Tuning an antibody Fv against a Chloroflexota cupin domain protein

The target is a cupin domain-containing protein from Chloroflexota, possibly a single domain of it: MQAFGDYTVVSHHEFPECSLRVLRLEPGQEVAPHYHAHCAQSYLALDGSVEVRVGEVRTVLAPGQAQRVPTGQVHGIRPVGGPATVLSVSVPPLRADDHFPIGAATGEVVSRE

The starting antibody Fv, numbered sequentially along each chain, is: VH: EVQLVESGGGLVQPGGSLRLSCAASGFTVSKTPIHWVRQAPGKGLEWVASIFSAVGLTYYADSVKGRFTISADTSKNTAYLQMNSLRAEDTAVYYCARVGIYWDSDTYIRRDYWGQGTLVTVSS VL: DIQMTQSPSSLSASVGDRVTITCRASQSVQSALAWYQQKPGKAPKLLIYSASTLQSGVPSRFSGSRSGTDFTLTISSLQPEDFATYYCQQSWEQKYTFGQGTKVEIK

In silico complex, binder last:
Amino acid sequence: MQAFGDYTVVSHHEFPECSLRVLRLEPGQEVAPHYHAHCAQSYLALDGSVEVRVGEVRTVLAPGQAQRVPTGQVHGIRPVGGPATVLSVSVPPLRADDHFPIGAATGEVVSRE
Amino acid sequence: EVQLVESGGGLVQPGGSLRLSCAASGFTVSKTPIHWVRQAPGKGLEWVASIFSAVGLTYYADSVKGRFTISADTSKNTAYLQMNSLRAEDTAVYYCARVGIYWDSDTYIRRDYWGQGTLVTVSS
Amino acid sequence: DIQMTQSPSSLSASVGDRVTITCRASQSVQSALAWYQQKPGKAPKLLIYSASTLQSGVPSRFSGSRSGTDFTLTISSLQPEDFATYYCQQSWEQKYTFGQGTKVEIK
Repeated sequence: MQAFGDYTVVSHHEFPECSLRVLRLEPGQEVAPHYHAHCAQSYLALDGSVEVRVGEVRTVLAPGQAQRVPTGQVHGIRPVGGPATVLSVSVPPLRADDHFPIGAATGEVVSRE
Repeated sequence: EVQLVESGGGLVQPGGSLRLSCAASGFTVSKTPIHWVRQAPGKGLEWVASIFSAVGLTYYADSVKGRFTISADTSKNTAYLQMNSLRAEDTAVYYCARVGIYWDSDTYIRRDYWGQGTLVTVSS
Repeated sequence: DIQMTQSPSSLSASVGDRVTITCRASQSVQSALAWYQQKPGKAPKLLIYSASTLQSGVPSRFSGSRSGTDFTLTISSLQPEDFATYYCQQSWEQKYTFGQGTKVEIK
């Protein structure tokens, strides 16, 4: 099981207040379950549809729709019905060391060895 | 099997200190959040504190912020609640808890794990 | 912070009655709402999570529903073992707040 999933970061923009990422997901790709301890995120579907899971909540986003991810909540993303493009907004900016993948069977942080 | 066992409760005078322990087995304290929840006699449940040990991040209820410190010791697989400047209103049974979210393909499962609680009495 | 308001504070009912308990969140918690049952001297027991998903081993007479920020726990036919205090709890954002509780007593 991949710790981060398989997807394309189309772009990344860093500002003092937030970071923006544009992600592309082909069928069979995903943003694997993980959480962030220092930021909250929002995902907005730009093209295609995505299923966003946030803790115990599951939501399908059509283009233009958004889903908030509170700080510390485990979340993941999968495309639905075809490829998709999503905007990820992190407030405050996403730090490189603030990504904690979760083992699906254990519910525990996966070590990065 | 997941277990949580609280200890360290007892009688203490106002202004005093106690340290509660939450000994964990069946999971790794450093890899999952741990929560403390208390219940004053005859009252409802109140969340007190949480620790995300993987990042050393802690959260506190306003009623205890500045007086209580949550921590974890990875080598002992134990979480702690250090309670200072205790007040009569801190009298409660203190529980530690872990909320597990387990994802498989199209299903997710939530399982709660709670200890039996440890009583803290703050009285002159 | 998200406030959870439960009603009623207590209720009296007979075995076989339909019981309804409500919980309102002060802002959206999506469907991240849990219901707990607690008996005296015991730790809380999770009944329902995700607003309506029944925990394994919980009898089917328990159900949960959501309408916006309003949540309902229903016991379709009250049994002797169901006399307890019930709490809602939001699990959406930090400071995972509980409702004040609803005590269900035998009439």

The site spans strands and loops of the target. Both antibody chains surround its Glu56, the light chain reaches its Val57, Pro70 and Gln73, and the heavy chain follows its loop from Ala104 to Val109. All structures and changes in binding here are computed rather than measured. Each design is compared with the reference, the best design so far.

Would a design with light-chain p.Ser91Asn and p.Trp92Tyr outcompete the starting Fv? Yes, it is predicted to, and it becomes the reference. In CDR-L3, Asn91 keeps serine's hydrogen bonds to target Glu56 and Gln73 and adds packing against Glu56. Tyr92 retains target Pro70 but gives up tryptophan's reach to Val54, Val57 and Arg68. Elsewhere, light-chain Gln30 gains a hydrogen bond to target Gln67, and heavy-chain Phe52 meets target Val109. Neither substitution can be credited alone.

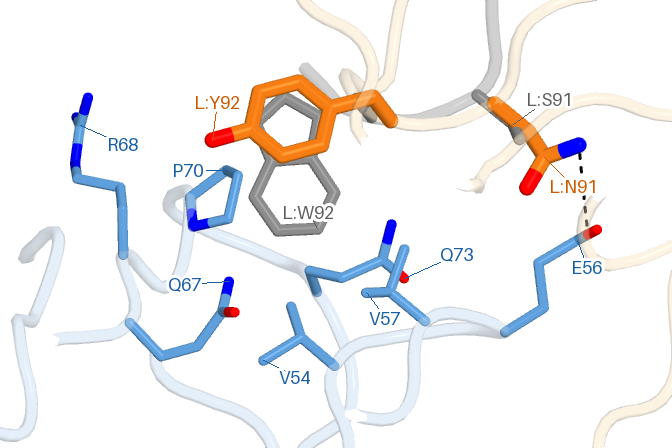
Light-chain p.Ser91Asn and p.Trp92Tyr, with old side chains gray, new ones orange, and target residues including Glu56, Pro70 and Gln73 blue. In every panel, a dashed line is a polar contact in that particular model; the discussion ignores those that don't recur across predictions.

Would heavy-chain p.Asp104Gln disrupt binding? No, predicted binding looks undisturbed, and the reference stays. In CDR-H3, Asp104 has a backbone hydrogen bond with target Arg78, whereas glutamine only grazes target Arg53, Ala104 and Ala105. Heavy-chain Ile101 gains contact with target Gly55, which may offset the loss.

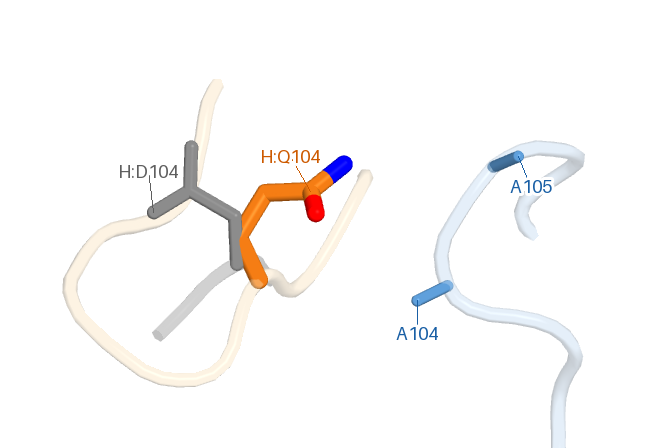
Heavy-chain p.Asp104Gln beside target Ala104 and Ala105.

Do light-chain p.Gln30Tyr and p.Tyr92Leu make the antibody a less effective binder? Yes, far less effective in the prediction, so both are dropped. In the reference, Gln30 of CDR-L1 rests on target Val57 and bonds to Gln67, while light-chain Tyr92 covers target Pro70. The new design cannot be placed reliably on the target, so there are no new contacts to explain the loss.

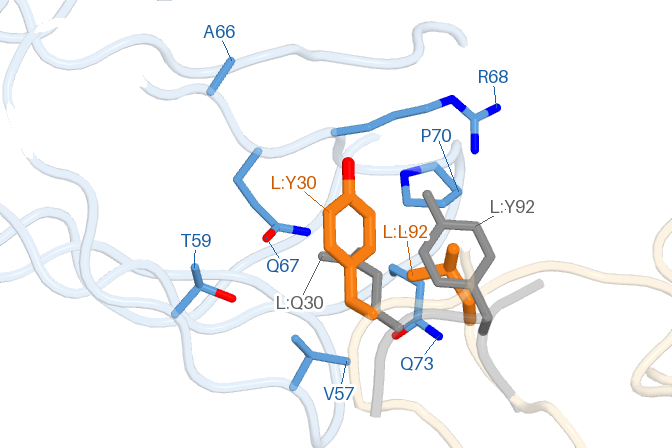
Light-chain p.Gln30Tyr and p.Tyr92Leu with target Val57, Gln67 and Pro70.

Would a design with heavy-chain p.Ala54Val and p.Tyr102Phe outcompete the reference? Yes, it is expected to, and both substitutions carry forward. In CDR-H2, Val54 meets target Val109 as alanine does, but with a larger nonpolar side chain. In CDR-H3, Phe102 sheds tyrosine's hydroxyl, keeps target Ala105 and Thr106, and also reaches Gly107. A closer fit along this target loop is a plausible reason, though either substitution could be responsible.

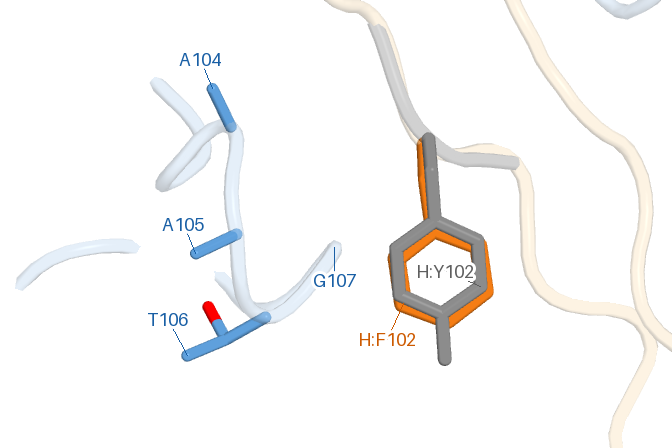
Heavy-chain p.Tyr102Phe along target Ala104 to Gly107.

Would heavy-chain p.Trp103Ser disrupt binding? Yes, modelled binding weakens, and tryptophan stays. Its broad ring system extends from CDR-H3 across target Pro33, Arg53, Val74, His75 and Gly76. Serine instead touches target Ala104 and pairs with its backbone. Heavy-chain Tyr108 also loses target Glu56, and light-chain Gln94 loses its packing on target Gly72. Serine is probably too small to cover this surface.

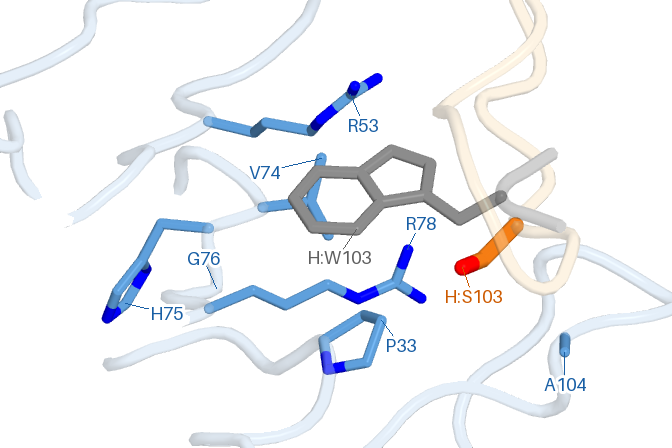
Heavy-chain p.Trp103Ser among target Pro33, Arg53, His75 and Ala104.

Do heavy-chain p.Thr107Pro and light-chain p.Gln30Tyr render the antibody less effective? Yes, computed binding is far poorer, and neither is kept. Heavy-chain Thr107, in CDR-H3, has a backbone hydrogen bond with target Arg53, and light-chain Gln30 engages target Val57 and Gln67. No trustworthy arrangement emerges for their replacements. Proline restricts the backbone and might distort the loop. Tyrosine at light-chain position 30 now appears in two large losses, but never alone, so it remains only a suspect.

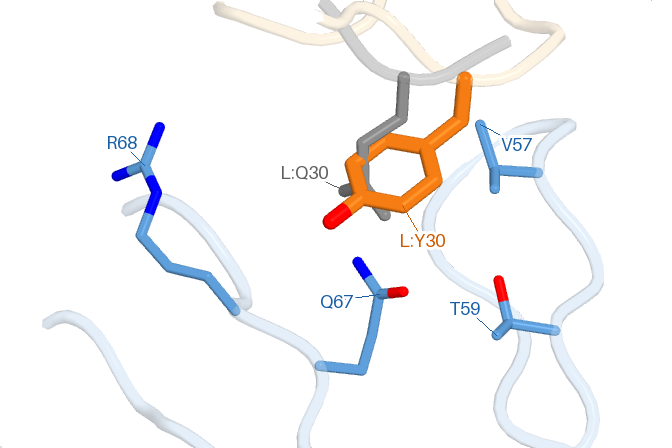
Light-chain p.Gln30Tyr near target Val57, Thr59, Gln67 and Arg68.

Would the heavy-chain p.Pro33Trp design beat the reference for the target? Yes, the prediction favors it, and it becomes the reference. Proline in CDR-H1 merely brushes target Tyr35. Tryptophan lies against target Gly72 and hydrogen-bonds to its backbone, while heavy-chain Ile101 gains contact with target Gly55. Glycine leaves its backbone accessible, which probably suits a flat ring bearing a hydrogen-bond donor.

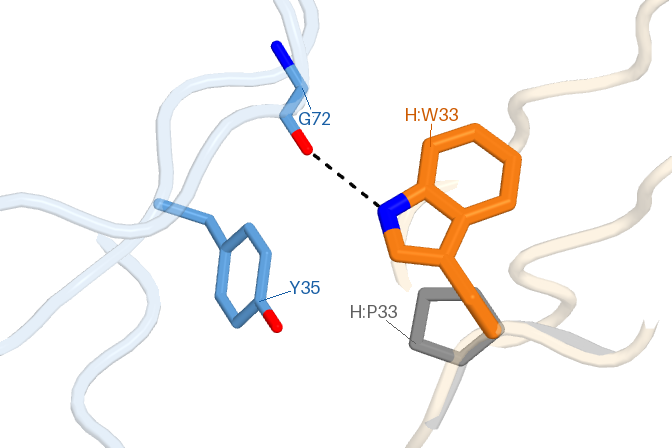
Heavy-chain p.Pro33Trp with target Tyr35 and Gly72.

Would heavy-chain p.Phe52Trp and p.Tyr108Gln disrupt binding? Yes, severe disruption is predicted, and the reference stands. In CDR-H2, Trp52 keeps phenylalanine's contacts with target Tyr35 and Val109 and adds Ile102. In CDR-H3, Gln108 still bonds to the backbone of target Gly55 and touches Glu56, but loses tyrosine's packing against Arg53 and Gly55. The missing ring or the added bulk could be at fault; an extra contact does not guarantee a better design.

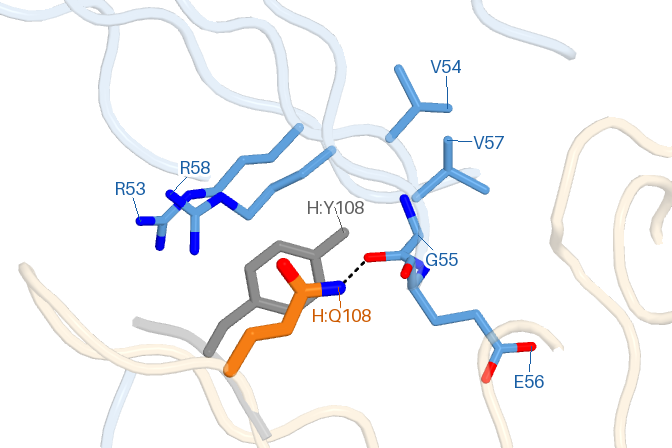
Heavy-chain p.Tyr108Gln beside target Arg53, Gly55 and Glu56.

Do heavy-chain p.Phe27Asn and p.Phe52Ile make binding less effective? Yes, it is modelled as much weaker, and both are discarded. Phe27 in CDR-H1 only skims target Glu108, and asparagine finds no lasting contact. Ile52 keeps target Tyr35 but loses Val109, and light-chain Ala32 leaves target Glu56. Isoleucine may lack the necessary reach, while heavy-chain Phe27 might support its own loop.

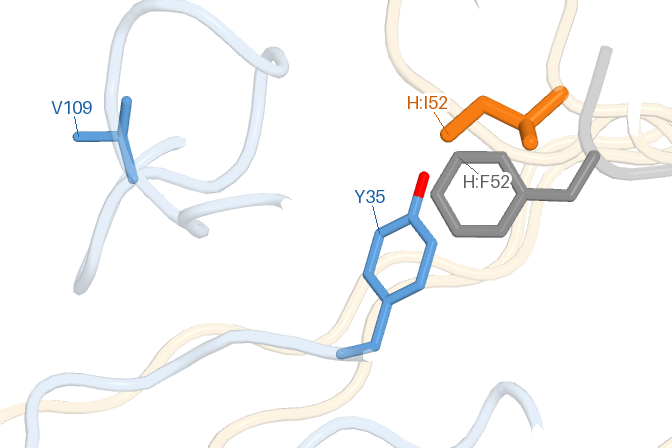
Heavy-chain p.Phe52Ile with target Tyr35 and Val109.

Would the light-chain p.Gln30Ser design outcompete the reference? Plausibly not; they are predicted to be evenly matched, so glutamine stays. Serine loses the hydrogen bond to target Gln67 and scarcely reaches Val57, but heavy-chain Tyr108 and light-chain Ser31 now contact that valine. Glutamine's contacts seem dispensable when other residues can fill in.

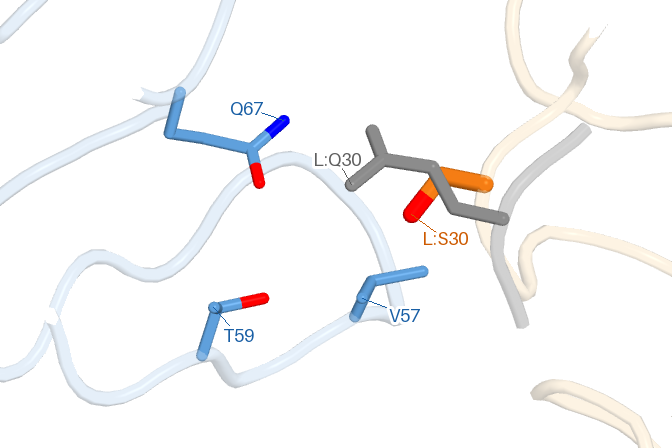
Light-chain p.Gln30Ser near target Val57, Thr59 and Gln67.

Would restoring the starting residues with light-chain p.Asn91Ser and p.Tyr92Trp disrupt binding? No, computed binding is about the same, and the reference keeps Asn91 and Tyr92. Ser91 holds its hydrogen bonds but loses packing against target Glu56, Trp92 regains target Val54, Val57 and Arg68, and heavy-chain Trp103 adds target Ala104. The contacts do not explain why the earlier advantage disappears; it may depend on the substitutions made since.

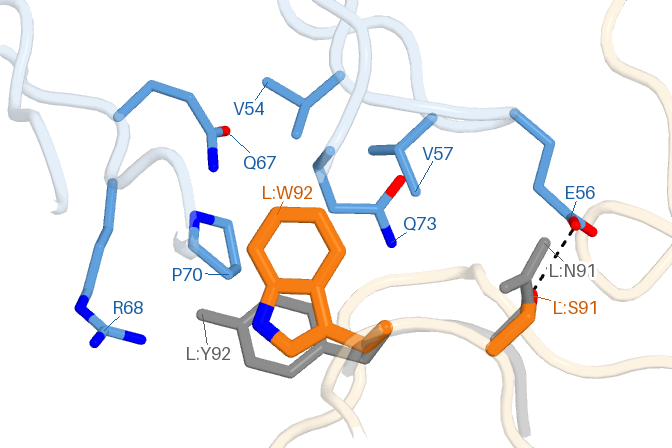
Light-chain p.Asn91Ser and p.Tyr92Trp with target Glu56, Val57, Arg68 and Pro70.

Do heavy-chain p.Thr28Ile and light-chain p.Ser50Trp render the antibody less effective? Yes, predicted binding falls sharply, and neither carries forward. Thr28 in CDR-H1 hydrogen-bonds to target Glu108, and Ser50 in CDR-L2 does so to target Glu56. The altered complex is too uncertain to read. Both substitutions replace a small hydroxyl-bearing residue beside a glutamate with a larger, more hydrophobic one, which could cost polar contacts or cause crowding.

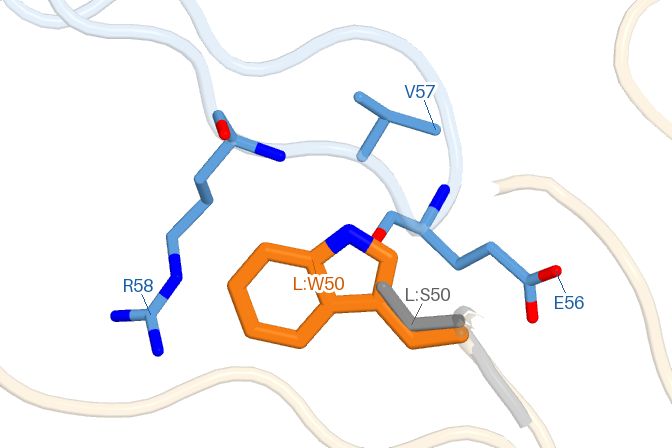
Light-chain p.Ser50Trp beside target Glu56, Val57 and Arg58.

Would a design with heavy-chain p.Arg110His and light-chain p.Ser31Lys outcompete the reference? No, it is expected to lose by a wide margin and is set aside. Arg110 in CDR-H3 forms a salt bridge with target Glu56, whereas histidine, usually uncharged, offers a hydrogen bond and packing. Lys31 in CDR-L1, like serine, hardly meets target Glu56 and Val57. Heavy-chain Tyr108 loses its bond to target Gly55, and light-chain Ala32 loses target Glu56. The lost charge pairing is a likely cause, though it is not tested alone.

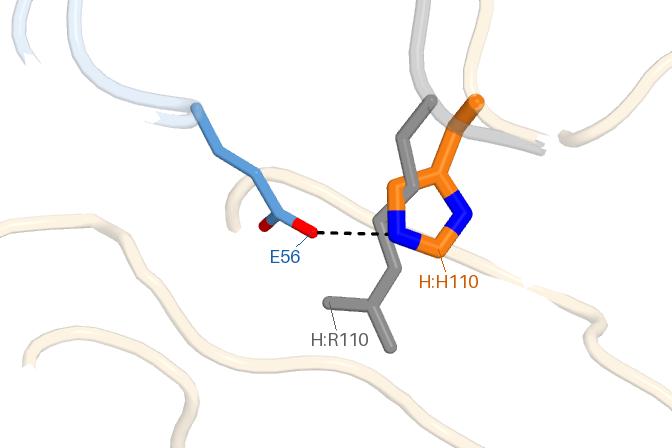
Heavy-chain p.Arg110His with target Glu56.

Would heavy-chain p.Phe52Leu and light-chain p.Tyr49Val disrupt binding? Yes, it is predicted to weaken, and the reference holds. Leu52 keeps target Tyr35 but loses Val109. In the light-chain framework, Tyr49 lies against target Glu56, which valine scarcely reaches. Light-chain Ala32 also loses that glutamate, although light-chain Ser31 gains target Val57. Removing either aromatic ring may loosen the fit.

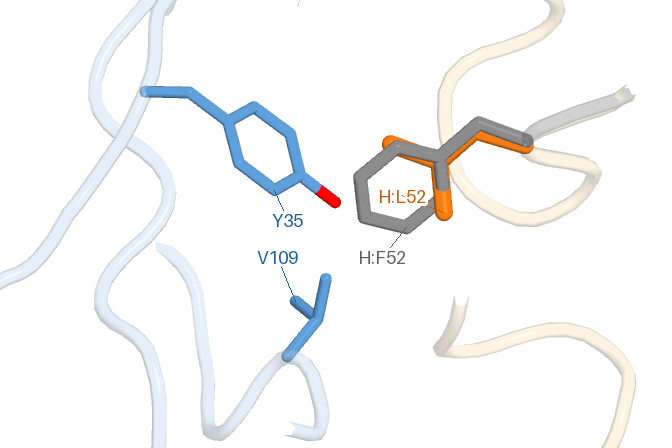
Heavy-chain p.Phe52Leu with target Tyr35 and Val109.

Does heavy-chain p.Trp103Phe make the antibody less effective? No, it is modelled as about equally effective, and tryptophan stays. Phenylalanine keeps target Pro33 and trades Arg53, His75 and Gly76 for Val74, Ile102 and a backbone pairing with Ala104. Heavy-chain Tyr108 loses its bond to target Gly55. Set beside the serine result, this suggests that a sizeable ring matters more than its exact partners.

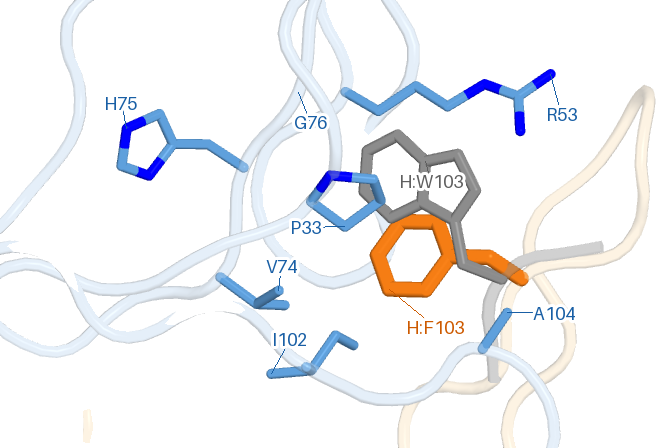
Heavy-chain p.Trp103Phe among target Pro33, Val74, Ile102 and Ala104.

The best design overall carries heavy-chain p.Pro33Trp, p.Ala54Val and p.Tyr102Phe with light-chain p.Ser91Asn and p.Trp92Tyr. It is predicted to bind far better than the start, with a confidently modelled interface: VH: EVQLVESGGGLVQPGGSLRLSCAASGFTVSKTWIHWVRQAPGKGLEWVASIFSVVGLTYYADSVKGRFTISADTSKNTAYLQMNSLRAEDTAVYYCARVGIFWDSDTYIRRDYWGQGTLVTVSS VL: DIQMTQSPSSLSASVGDRVTITCRASQSVQSALAWYQQKPGKAPKLLIYSASTLQSGVPSRFSGSRSGTDFTLTISSLQPEDFATYYCQQNYEQKYTFGQGTKVEIK

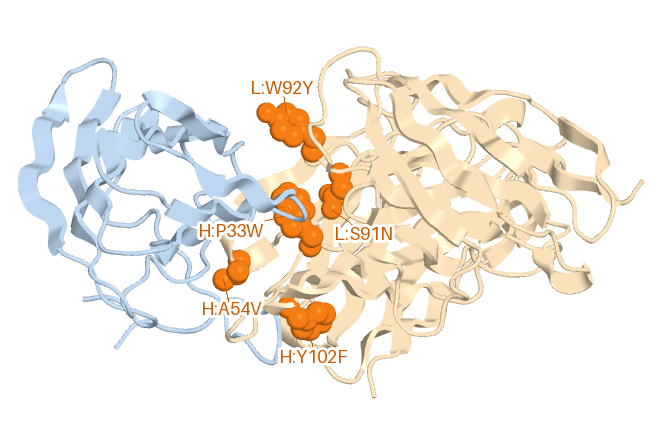
The final complex, with the target pale blue, the antibody pale orange, and side chains that differ from the start as orange spheres.

For this target, the predictions favor enclosing its Glu56 with a positive heavy-chain Arg110, aromatic heavy-chain Tyr108 and light-chain Tyr49, and a small, polar light-chain Ser50. Along the target loop ending at Val109, they favor nonpolar heavy-chain Phe52, Val54 and Phe102, with Thr28 bonding to target Glu108. These preferences all rest on paired substitutions. The clearest single lessons are tryptophan at heavy-chain 33, against target Gly72, and an aromatic ring at heavy-chain 103, against target Pro33. Heavy-chain 104 and light-chain 30, 91 and 92 allow some variation. The predictions argue against shrinking heavy-chain 103 to serine and, less certainly, against replacing heavy-chain Phe52, putting proline at heavy-chain 107, adding bulky rings at light-chain 30 or 50, or giving up the salt bridge to target Glu56.